The target is dTTP/UTP pyrophosphatase from the Terrabacteria group.

Target sequence: MAAPPAPPLILASTSPRRREILEQLRIPFDVVVPQYEEAQGDPVEHALGKARSVGAFDDRPVLGCDTEVICGGRVYGKPENEEDAEAMLESLAGKTHEVVSGLALITPAWEEVHREVTRVTFRPLDARDLARYLASGEWEGRAGAYAIQGLGASLVERIEGDYLNVVGLPGAALVRLLVSRFPGVYGFG

Starting minibinder sequence: VRQFPSPAEEREAERRLVLAFLRYAADEGATDEELEAMLDEWGYPYEDARDYLEDLRRERREAERRR

The predicted pose of the binder on its target:
Amino acid sequence: MAAPPAPPLILASTSPRRREILEQLRIPFDVVVPQYEEAQGDPVEHALGKARSVGAFDDRPVLGCDTEVICGGRVYGKPENEEDAEAMLESLAGKTHEVVSGLALITPAWEEVHREVTRVTFRPLDARDLARYLASGEWEGRAGAYAIQGLGASLVERIEGDYLNVVGLPGAALVRLLVSRFPGVYGFG
Amino acid sequence: VRQFPSPAEEREAERRLVLAFLRYAADEGATDEELEAMLDEWGYPYEDARDYLEDLRRERREAERRR
């Protein structure tokens, strides 16, 4: 028996990558722009704040997400310019950093949060590697000045954890929440 | 991290959520059999949704007669 149609989730995010992840997972959704103030700190609190800022939409589940890149206790945001991007990449080269996401799924009945950590190890990078990657423009608008998809994959030696978390949203954790709270409803069970 | 004032309030909010999902599925053409399967898989007691399911069936019959 085919699964009955489920109400689309509300994605409280404008990230194209998070939209693409939900599309890839075939989870129906509509985007509502969150009303939130960005601050350094806890990705879980930020994810929950984004989801809560959307408010109720006919009792539909609301999904919030926030992601930080952390290495050596330093949070790596979006680079201000190419020079800043180069400095970030030089700082991350040859090291393992953490991609930390908060995930929040809320309904009128309950709120669930999850913290996902994925360890990403960059290979050593020389001046040619940096110049080539910077020229690609992939660094623009990305925490840590890189995107693991595309040419940025060439910077990465290995990852330990959820690949989709590095892309923009911890897909495995989301699926586990949907299985736990909505068994069979969104096609997972 | 979840905050709920009382068990009774949590049950009522869950009931509202389940009924909203049933309504959406029914509006999208789910059969009675599919609606009941959704409740069963969710683990929600059929008897707690029975009156609502009867209302949905009545609404469908009335809509068909108006054609």

All structures and binding effects here are model predictions, and experiments might show something different.

## Mutant 1: positions 4, 24 and 41

In the starting binder, Phe4 rests on target Trp110, Tyr24 lies along target Pro5 to Pro8, and Glu41 meets target Pro183 and Gly184. Variant p.Phe4Pro/p.Tyr24Met/p.Glu41Gln shows a predicted loss in affinity. It has no reliable placement on the target. Aromatic rings stack well on prolines, so losing Tyr24 may matter, but the three effects cannot be separated.

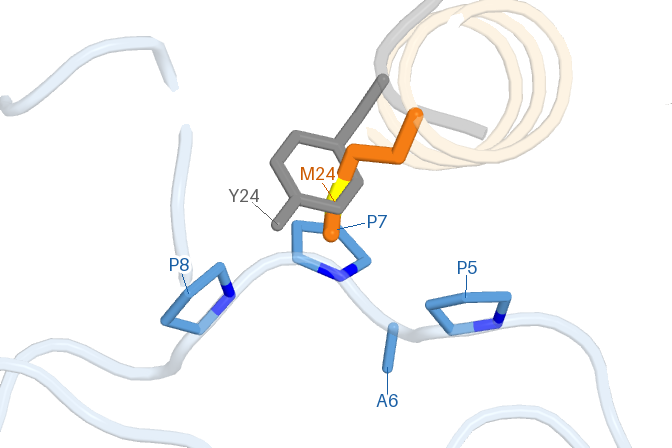
Binder p.Tyr24Met beside target Pro5 to Pro8, with the old side chain gray, the new one orange and target residues blue. Each close-up shows one of several predicted models, with close polar atoms joined by dashes; the text goes by what most predictions agree on, which may be fewer bonds.

## Mutant 2: position 13

Ala13, in the binder's first helix, touches target Ala109. With p.Ala13Gly, the binder is predicted to hold the target more firmly. Gly13 only grazes target Pro108 and Ala109, but binder Arg16 gains contact with Asp59 and Pro108, and binder Leu17 with Pro108. Removing the methyl probably lets the helix settle closer. This becomes the running best.

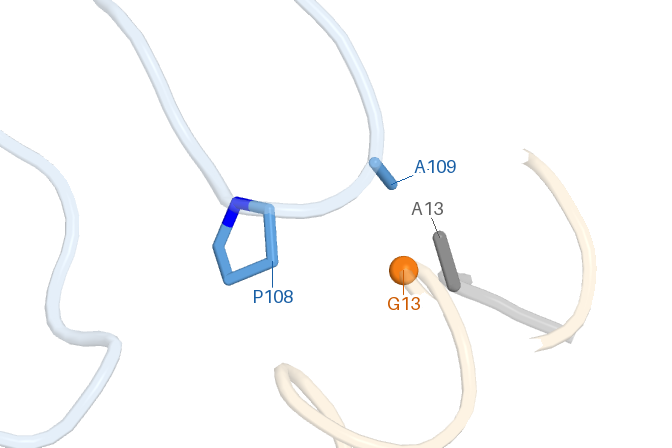
Binder p.Ala13Gly beside target Pro108 and Ala109.

## Mutant 3: positions 21, 24 and 30

Binder Phe21 sits among target Pro7, Pro61, Phe182, Val185 and Tyr186. Tyr24 covers target Pro5 to Pro8, and Ala30 skims target Pro4. Under p.Phe21Tyr/p.Tyr24Leu/p.Ala30Val, the interface is expected to become much weaker. The modelled binding mode is uncertain. A hydroxyl in a nonpolar pocket or the lost ring at 24 could be responsible.

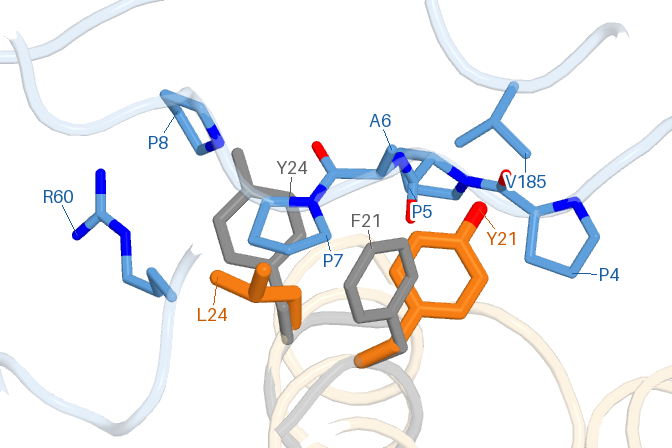
Binder p.Phe21Tyr/p.Tyr24Leu, overlaid on the earlier design's pose, with target Pro4 to Pro8, Arg60 and Val185.

## Mutant 4: position 17

Binder Leu17 nestles against target Thr107, Pro108 and Phe182. The p.Leu17Phe variant is predicted to perform far worse than the running best. No dependable complex emerges. Both residues are hydrophobic, so shape is the likely problem: a rigid ring may not fit where leucine does.

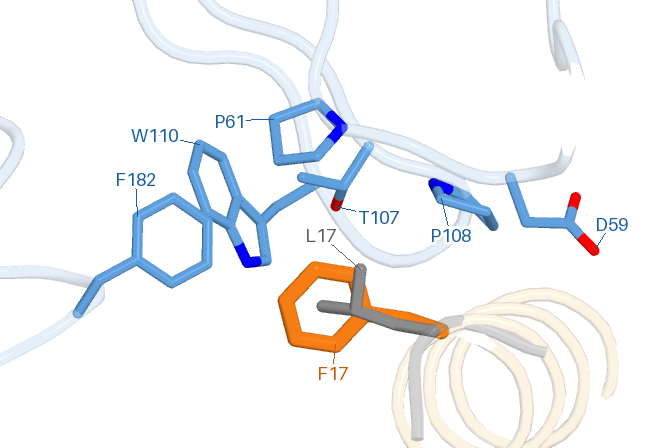
Binder p.Leu17Phe among target Asp59, Pro61, Thr107, Pro108, Trp110 and Phe182.

## Mutant 5: positions 14, 21 and 28

Binder Glu14 brushes target Ala109, Phe21 fills its nonpolar pocket, and Glu28 touches target Pro5. Variant p.Glu14Phe/p.Phe21Leu/p.Glu28Tyr gives a large computed loss in affinity. Its position on the target is unresolved. New peripheral rings may be a poor trade for the central one.

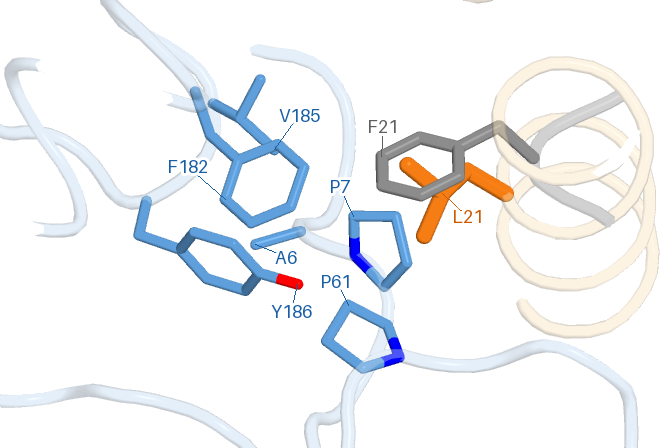
Binder p.Phe21Leu among target Ala6, Pro7, Pro61, Phe182, Val185 and Tyr186.

## Mutant 6: positions 14, 20 and 30

Binder Ala20 contacts target Asp59, while Glu14 and Ala30 lightly touch target Ala109 and Pro4, respectively. With p.Glu14Ala/p.Ala20His/p.Ala30Trp, the binder is modelled as holding the target far less firmly. Its new contacts cannot be trusted. Either ring replacing an alanine could crowd the interface.

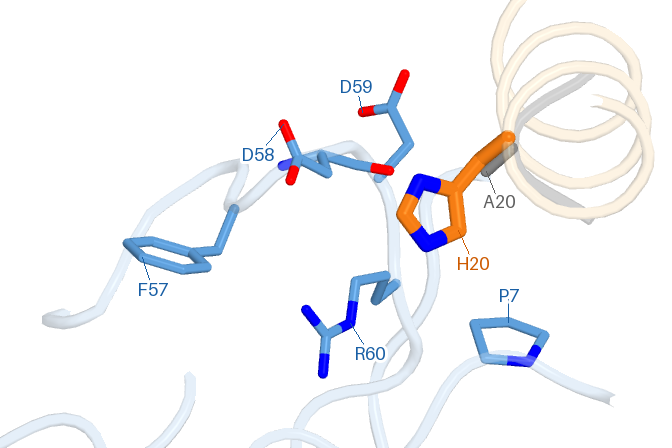
Binder p.Ala20His, overlaid on the earlier design's pose, with target Pro7 and Phe57 to Arg60.

## Mutant 7: position 21

Binder Phe21 links target Pro7 and Pro61 with Phe182, Val185 and Tyr186. Under p.Phe21Leu alone, the predicted interface becomes much weaker. The binder finds no convincing seat. Leucine probably lacks the flat surface that suits these prolines and aromatic rings, and this mutation could by itself account for mutant 5.

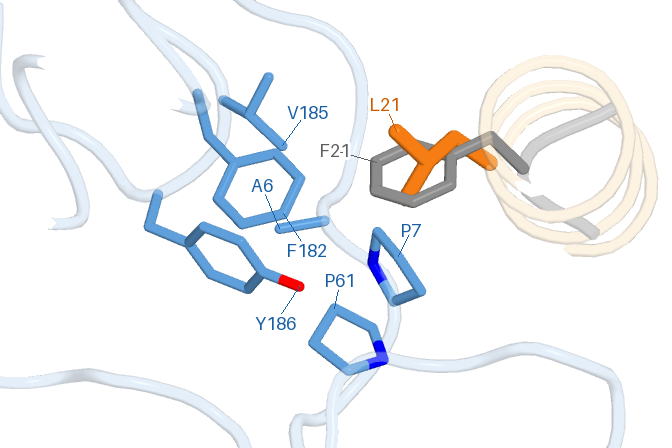
Binder p.Phe21Leu with target Ala6, Pro7, Pro61, Phe182, Val185 and Tyr186.

## Mutant 8: positions 14, 20 and 38

Binder Glu14 skims target Ala109, Ala20 meets target Asp59, and Met38, in the second helix, lies against target Pro4. The p.Glu14Phe/p.Ala20His/p.Met38Tyr variant is expected to fall far behind the running best. The docking is again uncertain. His20, shared with mutant 6, is a suspect, though it is not tested alone.

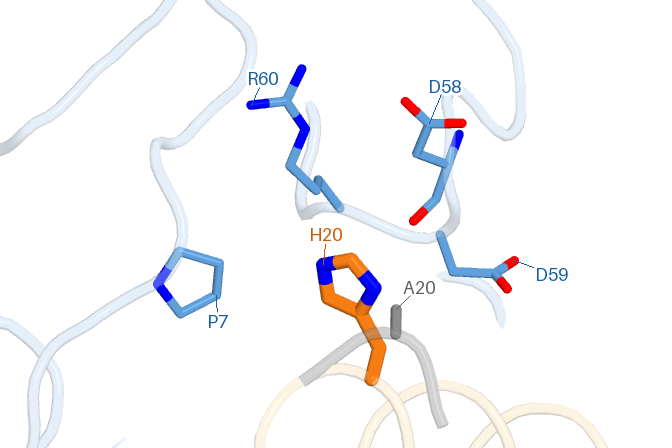
Binder p.Ala20His near target Pro7, Asp58, Asp59 and Arg60.

## Mutant 9: position 13

Binder Gly13 makes only glancing contact with target Pro108 and Ala109. Variant p.Gly13Val brings a large predicted loss in affinity. No credible arrangement is found. The order of glycine, then alanine, then valine suggests that any side chain here pushes the helix away from the target loop.

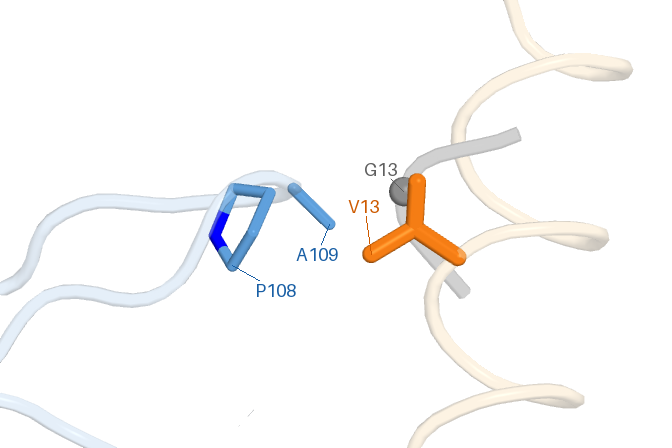
Binder p.Gly13Val beside target Pro108 and Ala109.

## Mutant 10: position 21

Binder Phe21 occupies the pocket lined by target Pro7, Pro61, Phe182, Val185 and Tyr186. With p.Phe21Trp, the binder is predicted to grip the target far less firmly. Its placement becomes unreliable. Tryptophan is aromatic but probably too large, and together with the leucine result this suggests a pocket closely matched to phenylalanine.

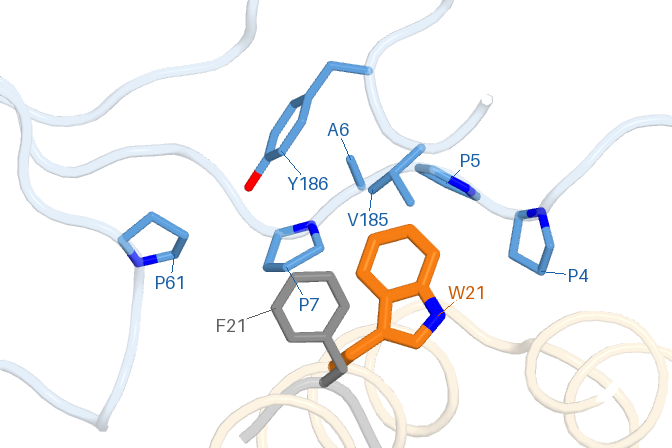
Binder p.Phe21Trp among target Pro4 to Pro7, Pro61, Val185 and Tyr186.

## Mutant 11: positions 20, 28 and 34

Binder Ala20 touches target Asp59, Glu28 touches target Pro5, and Glu34 grazes target Ala2 and Pro4. Under p.Ala20Val/p.Glu28Ser/p.Glu34Tyr, the interface is expected to be about as strong as before. Val20 and Ser28 keep the same partners. Tyr34 settles on target Ala3 and Pro4, while binder Met38 loses Pro4, so one contact may simply replace another. These mutations are not carried forward.

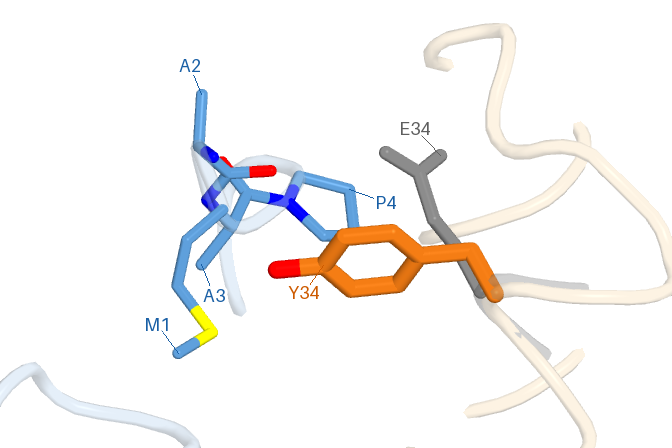
Binder p.Glu34Tyr beside target Met1 to Pro4, with the old binder overlaid on the new pose.

## Mutant 12: position 20

Binder Ala20 lies against target Asp59. The p.Ala20Val variant is predicted to perform better than the running best, and replaces it. Val20 keeps Asp59 and also reaches target Arg60, probably filling a small gap along this loop. In mutant 11, the other mutations seem to cancel this benefit.

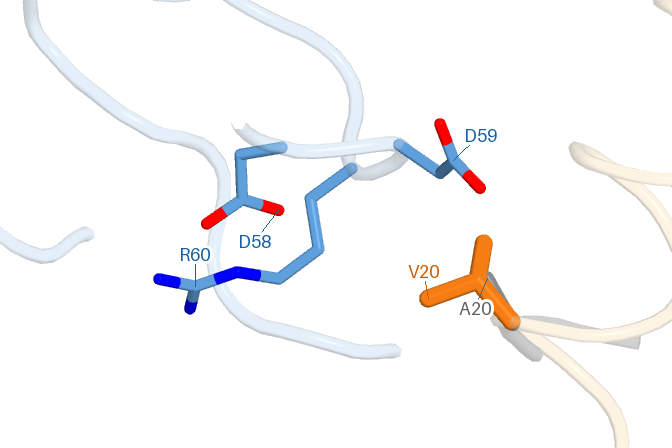
Binder p.Ala20Val beside target Asp58, Asp59 and Arg60.

## Mutant 13: positions 1, 38 and 44

Binder Val1 brushes target Arg52, Met38 touches target Pro4, and Tyr44 has no steady partner. Variant p.Val1Leu/p.Met38Phe/p.Tyr44Phe shows a large computed gain in affinity and becomes the running best.

Phe38 spans target Pro4 and Pro5, Phe44 lightly touches target Phe182, and Leu1 makes no lasting contact. Elsewhere, binder Leu17 gains Ala109, Phe21 gains Ala6 and Glu41 gains Pro4, while Glu28 loses Pro5. A ring against two prolines is a plausible explanation, but none of the three mutations is isolated.

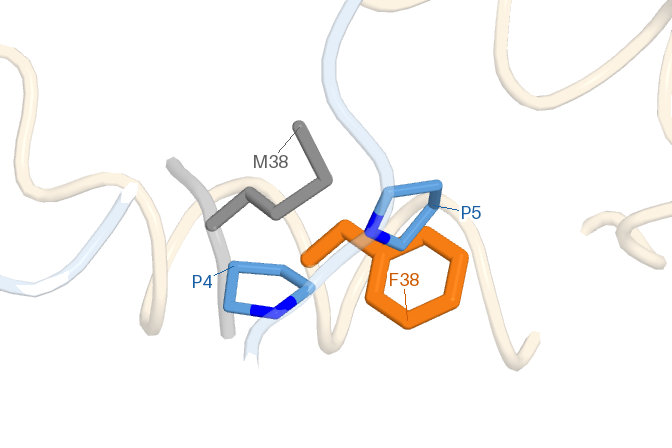
Binder p.Met38Phe beside target Pro4 and Pro5.

## Mutant 14: positions 14, 17 and 21

Binder Glu14 skims target Ala109, and Leu17 covers target Thr107 to Ala109. Phe21 now contacts target Ala6, Pro7, Phe182 and Tyr186. With p.Glu14Pro/p.Leu17Phe/p.Phe21Leu, the binder is expected to hold the target much less firmly. The complex is poorly defined. The mutations at 17 and 21 are each damaging alone in earlier mutants, and proline may also distort the helix.

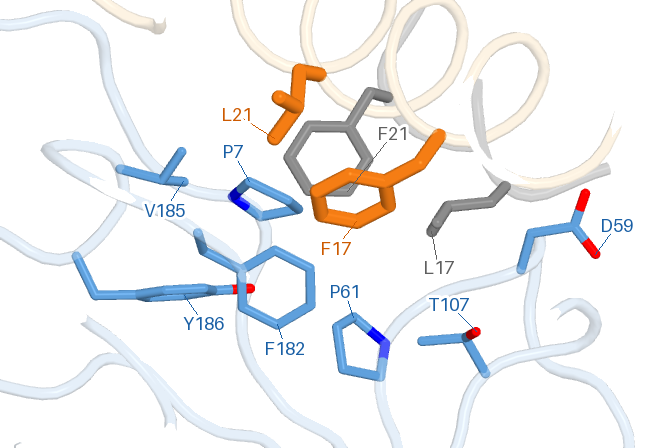
Binder p.Leu17Phe/p.Phe21Leu with target Pro7, Asp59, Pro61, Thr107, Phe182, Val185 and Tyr186.

## Mutant 15: positions 17, 20 and 41

Binder Leu17 rests on target Thr107 to Ala109, Val20 on target Asp59 and Arg60, and Glu41 on target Pro4. Under p.Leu17Phe/p.Val20Ile/p.Glu41Pro, the modelled interface becomes much weaker. No trustworthy orientation appears. Phe17 could explain this alone, so little is learned about Ile20 or Pro41.

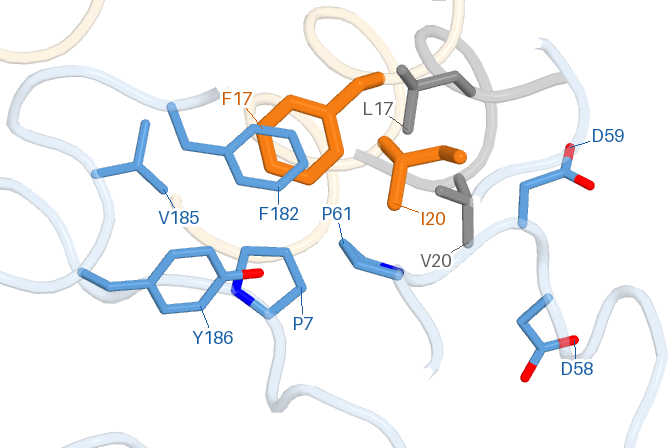
Binder p.Leu17Phe/p.Val20Ile with target Pro7, Asp58, Asp59, Pro61, Phe182, Val185 and Tyr186.

## What the predictions favor

The best design overall is mutant 13, carrying p.Val1Leu/p.Ala13Gly/p.Ala20Val/p.Met38Phe/p.Tyr44Phe. It has a confidently modelled interface and is predicted to bind far better than the starting design.

Final sequence: LRQFPSPAEEREGERRLVLVFLRYAADEGATDEELEAFLDEWGFPYEDARDYLEDLRRERREAERRR

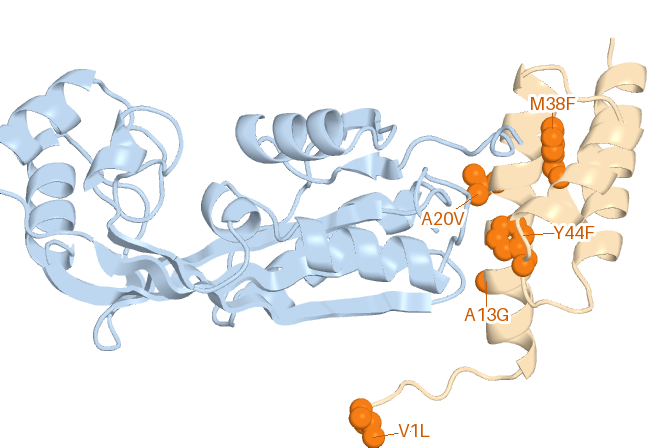
The final complex, with the target pale blue, the binder pale orange and side chains that differ from the start as orange spheres.

The predictions favor a closely fitted, largely nonpolar first helix. It has glycine at 13, leucine at 17 against target Thr107 to Ala109, valine at 20 against target Asp59 and Arg60, and phenylalanine at 21 among target Ala6, Pro7, Phe182 and Tyr186. Binder Arg16 adds a salt bridge to target Asp59.

The target's proline-rich N-terminal stretch appears to suit aromatic rings. Binder Tyr24 covers Pro5 to Pro8, Phe38 covers Pro4 and Pro5, and Trp42 touches Pro4 and Val185 while hydrogen bonding to the Pro5 backbone. Binder Glu41 also rests on Pro4.

The clearest things to avoid are added bulk at 13, phenylalanine at 17, and leucine or tryptophan at 21. Histidine at 20, tyrosine at 21, loss of the ring at 24 and prolines within the helices also look unfavorable, though they are tested only in combinations.